User: The target is ADP-ribose pyrophosphatase YjhB (NUDIX family) from Aestuariispira insulae.

Target sequence: MIMADGERFKLPASVFVMAREAGRVLLLRRNNTGWMDGHFSLPAGRIKGGETLVSAARRELEEETSLVAKESALFLAHVLHSRNEDGQEWTGYFFECSRFDGSPYLNEPNKHDRLGWYEADQYPSPLVPYVAQALSAIRCSQPFSAYGWAATG

Starting nanobody, numbered sequentially: QVQLQESGGGLVQAGGSLRLSCTVSGRTSSPNLMGWFRQAAGKGREFVAAMTLKSGKTYHTDSVKGRFTISKDSAKNTMYLQMNSLKPEDTAVYYCAHIEFTDLFSFLDDVTNWGQGTQVTVSS

Structure prediction before any mutation:
Amino acid sequence: MIMADGERFKLPASVFVMAREAGRVLLLRRNNTGWMDGHFSLPAGRIKGGETLVSAARRELEEETSLVAKESALFLAHVLHSRNEDGQEWTGYFFECSRFDGSPYLNEPNKHDRLGWYEADQYPSPLVPYVAQALSAIRCSQPFSAYGWAATG
Amino acid sequence: QVQLQESGGGLVQAGGSLRLSCTVSGRTSSPNLMGWFRQAAGKGREFVAAMTLKSGKTYHTDSVKGRFTISKDSAKNTMYLQMNSLKPEDTAVYYCAHIEFTDLFSFLDDVTNWGQGTQVTVSS
């Protein structure tokens, strides 16, 4: 990406929430988005100005699934720096949450068509690849990873 | 200051063909895709097709695969949507758009600029 003089590079930030219950993780299947439909992902969203990352994570969890958590129940587990083949970059902040109220359901049926709790060794296939990487990194207590930066041989 | 201008819409019989054009003028900082969306009466806009500007990779919604083809003519700064085997359910206002997609959400969520739209009506 070539920037005009005086324009700073901007790195979009997004939040993801790994909600856990009884050793299971809440996953949503993408549908009708145009990209990676049929792949499972986490509740997620872009940050909005005027809010903290943890506030955004709380908001997105509720907006997409109806689960309600206090900010004190959300903790940062992983940061992922992604670059796609077109050179577009973003940073994802993956929060883990094990305490919440409510039962989950699909609040955005125009973007997802399935929701479920899955064991870590039986995640549904396919996962969005950077989600699969982040879930694996969290399980291994790795605080950071990069996705899409290395050429694959 | 980017402007997107669609043309080529109209009335066509079922089974027929149309080619939509989208001409780009002005400057945009960094779209990585251009695409087509449509809106039927009383419904929201939905994704139809998109194309990466660097690599030419294409995406089509399932209902148009094999019937619609997105393409680009860089010399004319124009993107096209060739629509074949048209059906009455393809009736909609078609919009071209710039997209800054980062592999996160949806093509629709990442539209940065819309065209004015062009009506396509497919009669039975």

Expert: All structures and binding changes here are computed predictions, unconfirmed by measurement.

User: In the binder's CDR3, Phe107 rests against the target's Gly34 and Trp35, with a backbone hydrogen bond to Thr33. Weaker or stronger: the binder with phenylalanine 107 to leucine?

Expert: Weaker, by prediction, so the starting design remains the parent. Leucine keeps the Thr33 and Gly34 contacts but loses Trp35, suggesting that the aromatic ring is needed to reach that tryptophan.

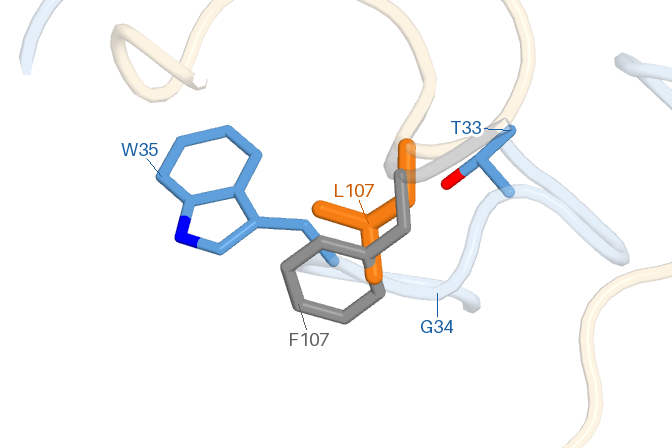
Phenylalanine 107 to leucine near the target's Thr33, Gly34 and Trp35, with the old side chain gray, the new one orange and target residues blue. These views use one predicted model apiece and draw its polar contacts as dashes; a bond that most other predictions lack is treated as absent in the text.

User: CDR3's Leu104 touches the target's Ser14, Phe16 and Trp90, and its backbone bonds to Arg30. Summarise the binding consequence of leucine 104 to aspartate.

Expert: Reduced predicted binding, so the parent stays. Aspartate trades those contacts for a backbone hydrogen bond to the target's Tyr130. Burying a charge among aromatic side chains is probably costly.

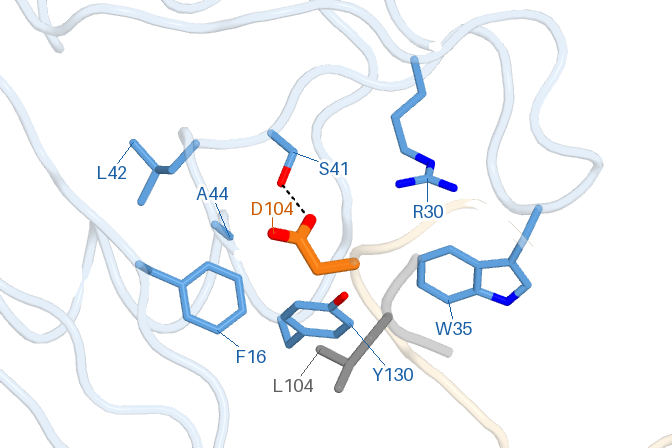
Leucine 104 to aspartate, with target residues including Phe16, Arg30 and Tyr130.

User: Next door, Phe105 lies against the target's Ala44, Gly45 and Arg46, its backbone bonded to Arg30. Would phenylalanine 105 to leucine be a gain or a loss?

Expert: A predicted gain, and this becomes the parent. Leucine keeps only the Arg30 bond, but the binder's Thr102 and Asp103 gain contacts with the target's Trp90 as Leu104 leaves it, and binder Lys54 meets target Asp86. The smaller side chain may let the loop settle better.

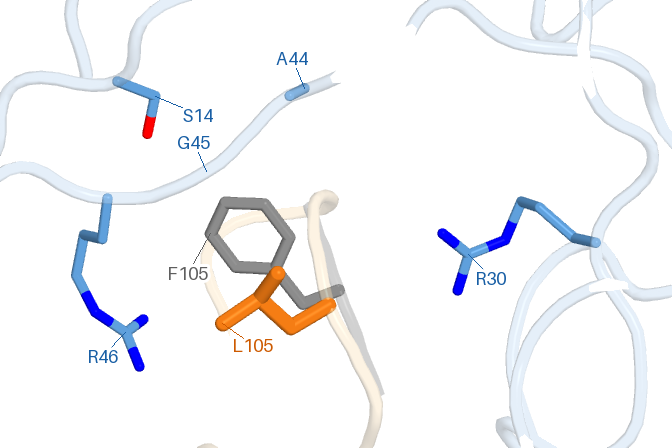
Phenylalanine 105 to leucine beside the target's Arg30, Ala44, Gly45 and Arg46.

User: CDR3's Glu100 has no lasting contact with the target. Would glutamate 100 to aspartate hurt binding?

Expert: No, likely no real effect, and the parent is unchanged. Aspartate only grazes the target's Gln88, so shortening this peripheral side chain seems to matter little.

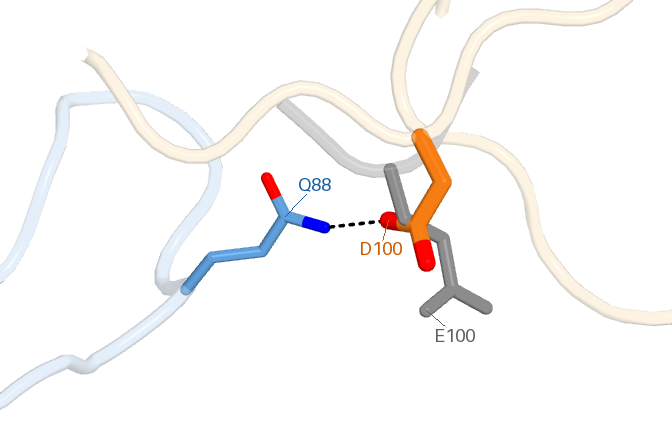
Glutamate 100 to aspartate near the target's Gln88.

User: CDR2's Thr52 touches the target's Asp86. Leu104 now contacts the target's Ser14, Phe16, Gly45 and Arg46, and still bonds to Arg30. Weaker or stronger: threonine 52 to serine with leucine 104 to glycine?

Expert: Stronger in the prediction, and both edits carry forward. The pose shifts, Gly104 keeps the backbone bond to Arg30, and the binder's Ser52 and Asn32 gain hydrogen bonds to Asp86. Those bonds may help, as may the room glycine frees without adding aspartate's charge, but neither edit can be credited alone.

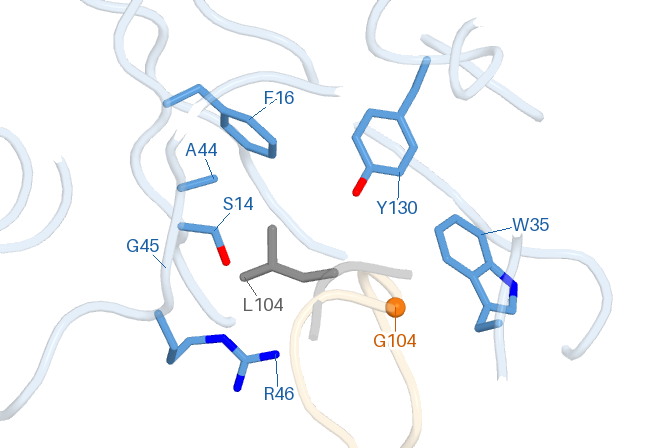
Leucine 104 to glycine among target residues including Ser14, Phe16, Gly45 and Arg46.

User: CDR2's Ser55 brushes the target's Asp86. CDR3's Thr102 hydrogen-bonds to the target's Arg46, Asn84 and Trp90, also leaning on that tryptophan. Summarise the consequence of serine 55 to tyrosine with threonine 102 to glutamate.

Expert: Greatly reduced predicted binding, so neither is kept. Tyr55 reaches the target's Glu85 and Asp86, and Glu102 forms a salt bridge with Arg46. However, position 102 loses Asn84 and the binder's Lys54 loses Asp86. The larger side chains may displace better contacts than they add.

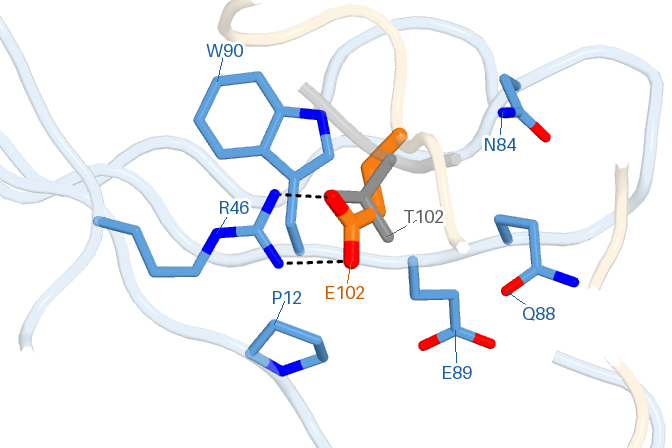
Threonine 102 to glutamate, with target residues including Pro12, Arg46, Asn84 and Trp90.

User: Ser55 still brushes Asp86, and CDR2's Tyr59 rests on the target's Trp35. Would serine 55 to proline with tyrosine 59 to asparagine be a gain or a loss?

Expert: A large predicted loss, and the parent stands. Neither new residue holds a steady contact, and the binder's Ser52 loses its Asp86 bond. Proline may distort CDR2, or the aromatic contact with Trp35 may be missed.

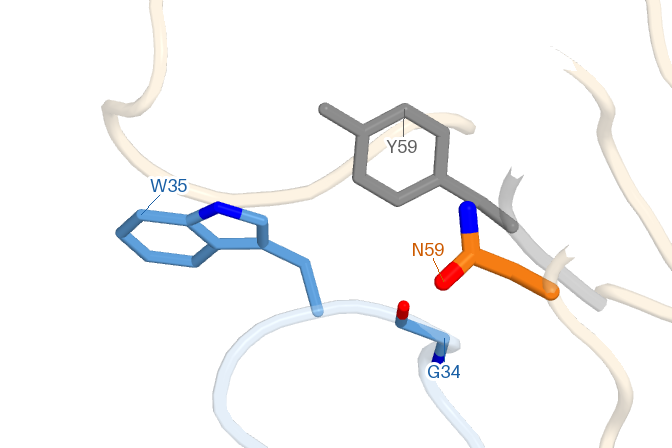
Tyrosine 59 to asparagine near the target's Gly34 and Trp35.

User: The binder's Leu105 now nestles against the target's Phe16, Ala44 and Gly45, while Tyr59 touches Trp35. Would tyrosine 59 to leucine with leucine 105 to arginine hurt?

Expert: Yes, it's predicted to hurt badly, so both are dropped. The pose moves, Leu59 only skims the target's Gly34, and Arg105 sits against the target's Arg46. Repulsion between the arginines and the lost Trp35 contact are both plausible causes.

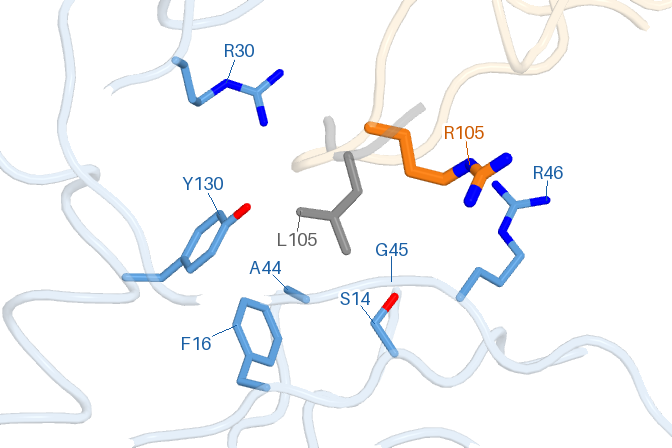
Leucine 105 to arginine among target residues including Phe16, Ala44, Gly45 and Arg46.

User: CDR3's Phe101 contacts the target's Trp35, and its backbone bonds to Asn84. Weaker or stronger: phenylalanine 101 to isoleucine?

Expert: Much weaker, as modelled, and the parent stays. Isoleucine exchanges both contacts for the target's Pro12 and Gln88, and the binder's Asn32 loses Asp86. The ring probably anchors the loop against Trp35.

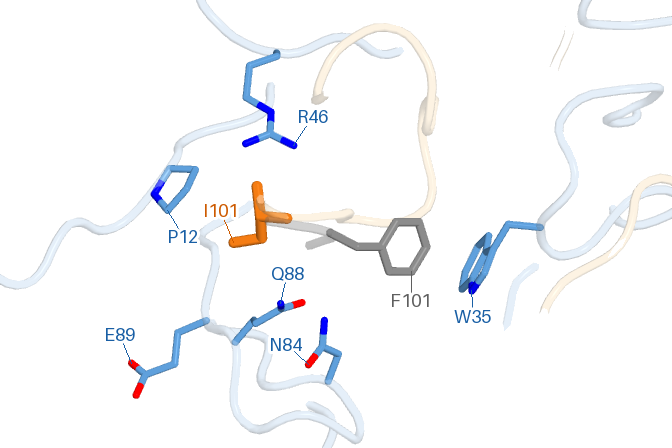
Phenylalanine 101 to isoleucine, with the target's Pro12, Trp35, Asn84 and Gln88.

User: In this parent, Phe107 still touches the target's Gly34 and Trp35. Summarise the consequence of phenylalanine 107 to leucine here.

Expert: Sharply reduced predicted binding, so it is not kept. Leucine gains a backbone bond to the target's Thr33 but again loses Trp35, and the binder's Asn32 lets go of Asp86. The ring appears to matter in both poses.

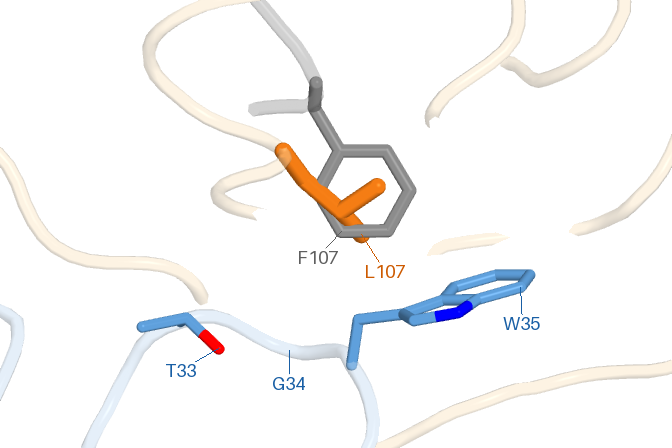
Phenylalanine 107 to leucine beside the target's Thr33, Gly34 and Trp35.

User: The binder's Asn32, in CDR1, and Ser52 both hydrogen-bond to the target's Asp86, and Asn32 also touches Gln88. Would asparagine 32 to phenylalanine with serine 52 to tyrosine be a gain or a loss?

Expert: A large computed loss, leaving the parent in place. The pose changes, Phe32 finds no steady partner, and Tyr52 touches Asp86 without bonding. Bulky rings probably suit this carboxylate less than small hydrogen-bond donors do.

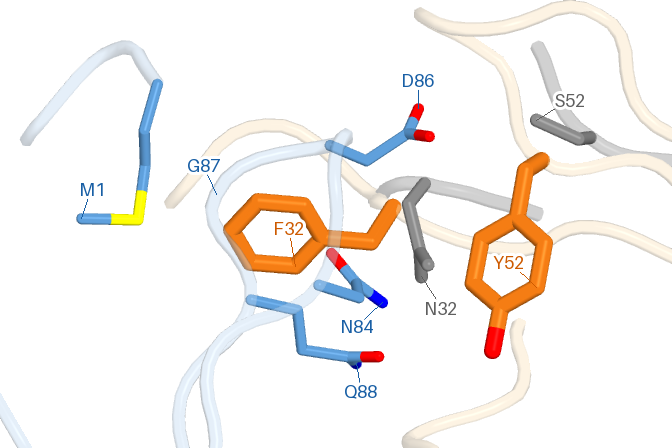
Asparagine 32 to phenylalanine and serine 52 to tyrosine near the target's Asn84, Asp86 and Gln88.

User: CDR3's Ser106 now makes no consistent target contact. Would serine 106 to aspartate hurt?

Expert: No, it's expected to help, and this becomes the parent. Asp106 forms a salt bridge with the target's Lys111, and the binder's Leu105 regains its backbone bond to Arg30. Pairing opposite charges likely steadies the loop.

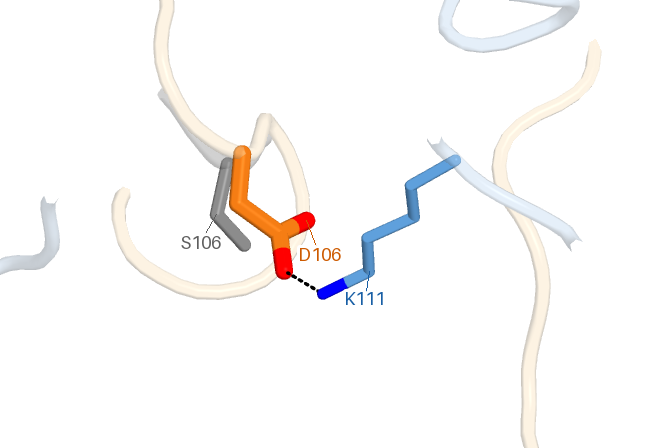
Serine 106 to aspartate near the target's Lys111.

User: Phe107 remains against the target's Gly34 and Trp35. Weaker or stronger: phenylalanine 107 to methionine?

Expert: Weaker, by prediction, so phenylalanine stays. Methionine makes only glancing contact with the target's Thr33 and Trp35. As with leucine, a nonpolar chain seems a poor substitute for a flat ring.

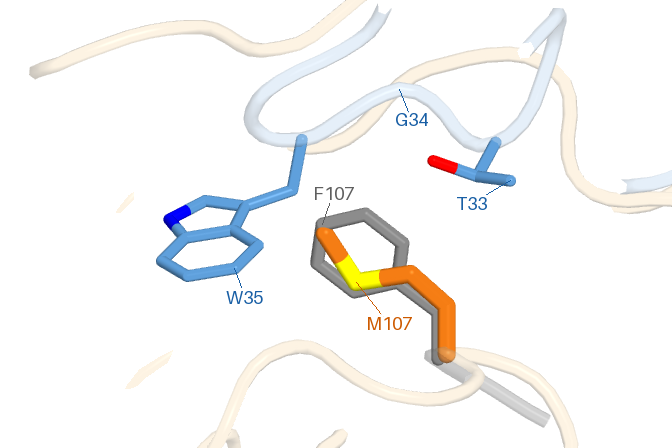
Phenylalanine 107 to methionine beside the target's Thr33, Gly34 and Trp35.

User: The binder's Asn32 and Ser52 still bond to the target's Asp86. Summarise the consequence of asparagine 32 to serine with serine 52 to leucine.

Expert: Greatly reduced predicted binding, and the parent holds. Ser32 hardly reaches the target's Asp86 and Gln88, while Leu52 lies against Glu85 and Asp86. New backbone bonds form nearby but apparently cannot replace the lost side-chain bonds.

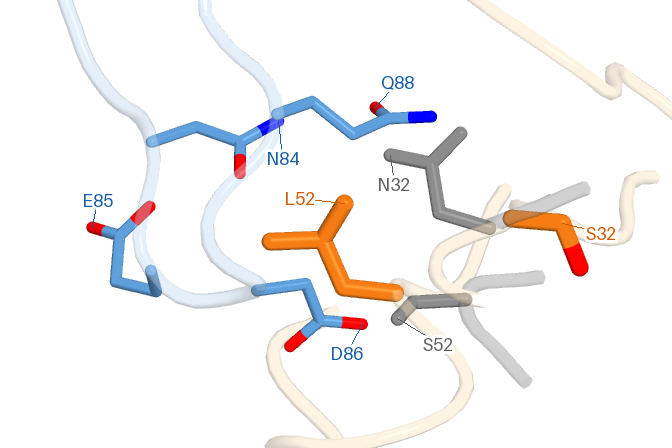
Asparagine 32 to serine and serine 52 to leucine near the target's Glu85, Asp86 and Gln88.

User: CDR3's Asp109 only lightly contacts the target's Arg46. Would aspartate 109 to glycine be a gain or a loss?

Expert: A predicted loss, so aspartate stays. Glycine makes no steady contact, and the binder's Asp106 and Leu105 lose their bonds to the target's Lys111 and Arg30. Added flexibility or lost negative charge may unsettle the loop.

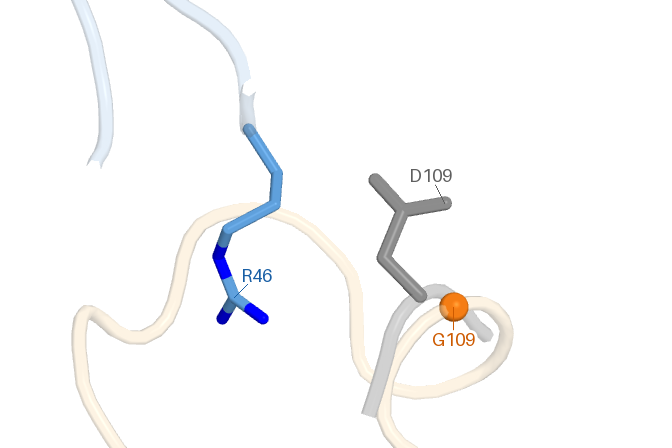
Aspartate 109 to glycine near the target's Arg46.

User: Which design is best overall?

Expert: The one combining threonine 52 to serine, leucine 104 to glycine, phenylalanine 105 to leucine and serine 106 to aspartate. It is predicted to bind far better than the start, with a confidently modelled interface.

Final sequence: QVQLQESGGGLVQAGGSLRLSCTVSGRTSSPNLMGWFRQAAGKGREFVAAMSLKSGKTYHTDSVKGRFTISKDSAKNTMYLQMNSLKPEDTAVYYCAHIEFTDGLDFLDDVTNWGQGTQVTVSS

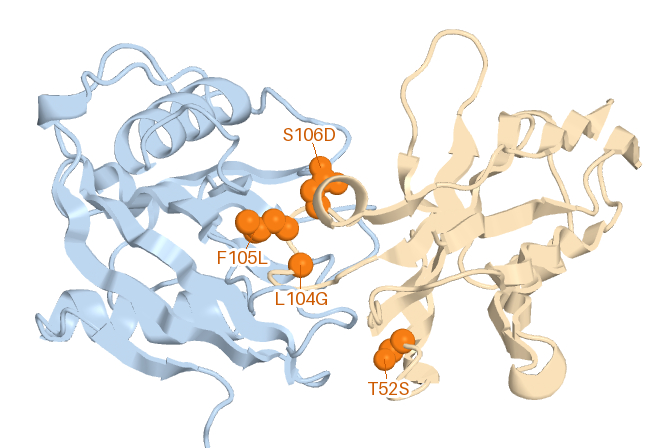
The final complex, with the target pale blue, the binder pale orange and side chains differing from the start as orange spheres.

User: What does this target want from a binder?

Expert: The predictions favor aromatic rings around the target's Trp35: the binder's Phe101 and Phe107, and probably Tyr59. They favor small hydrogen-bond donors, the binder's Asn32 and Ser52, facing the target's Asp86, though these positions were only changed in paired edits.

In CDR3, they favor compact Thr102 against the target's Trp90, Gly104 with its backbone bonded to Arg30, and nonpolar Leu105 against Phe16, Ala44 and Gly45. Acidic residues suit the basic patch: the binder's Asp103 and Asp110 pair with the target's Arg46, and Asp106 with Lys111, while Asp109 seems to support the loop.

They argue against replacing the rings at 101 or 107 with nonaromatic chains, or putting aspartate at 104 or glycine at 109. Less certainly, they disfavor bulky side chains facing the target's Asp86 and a positive charge beside its Arg46.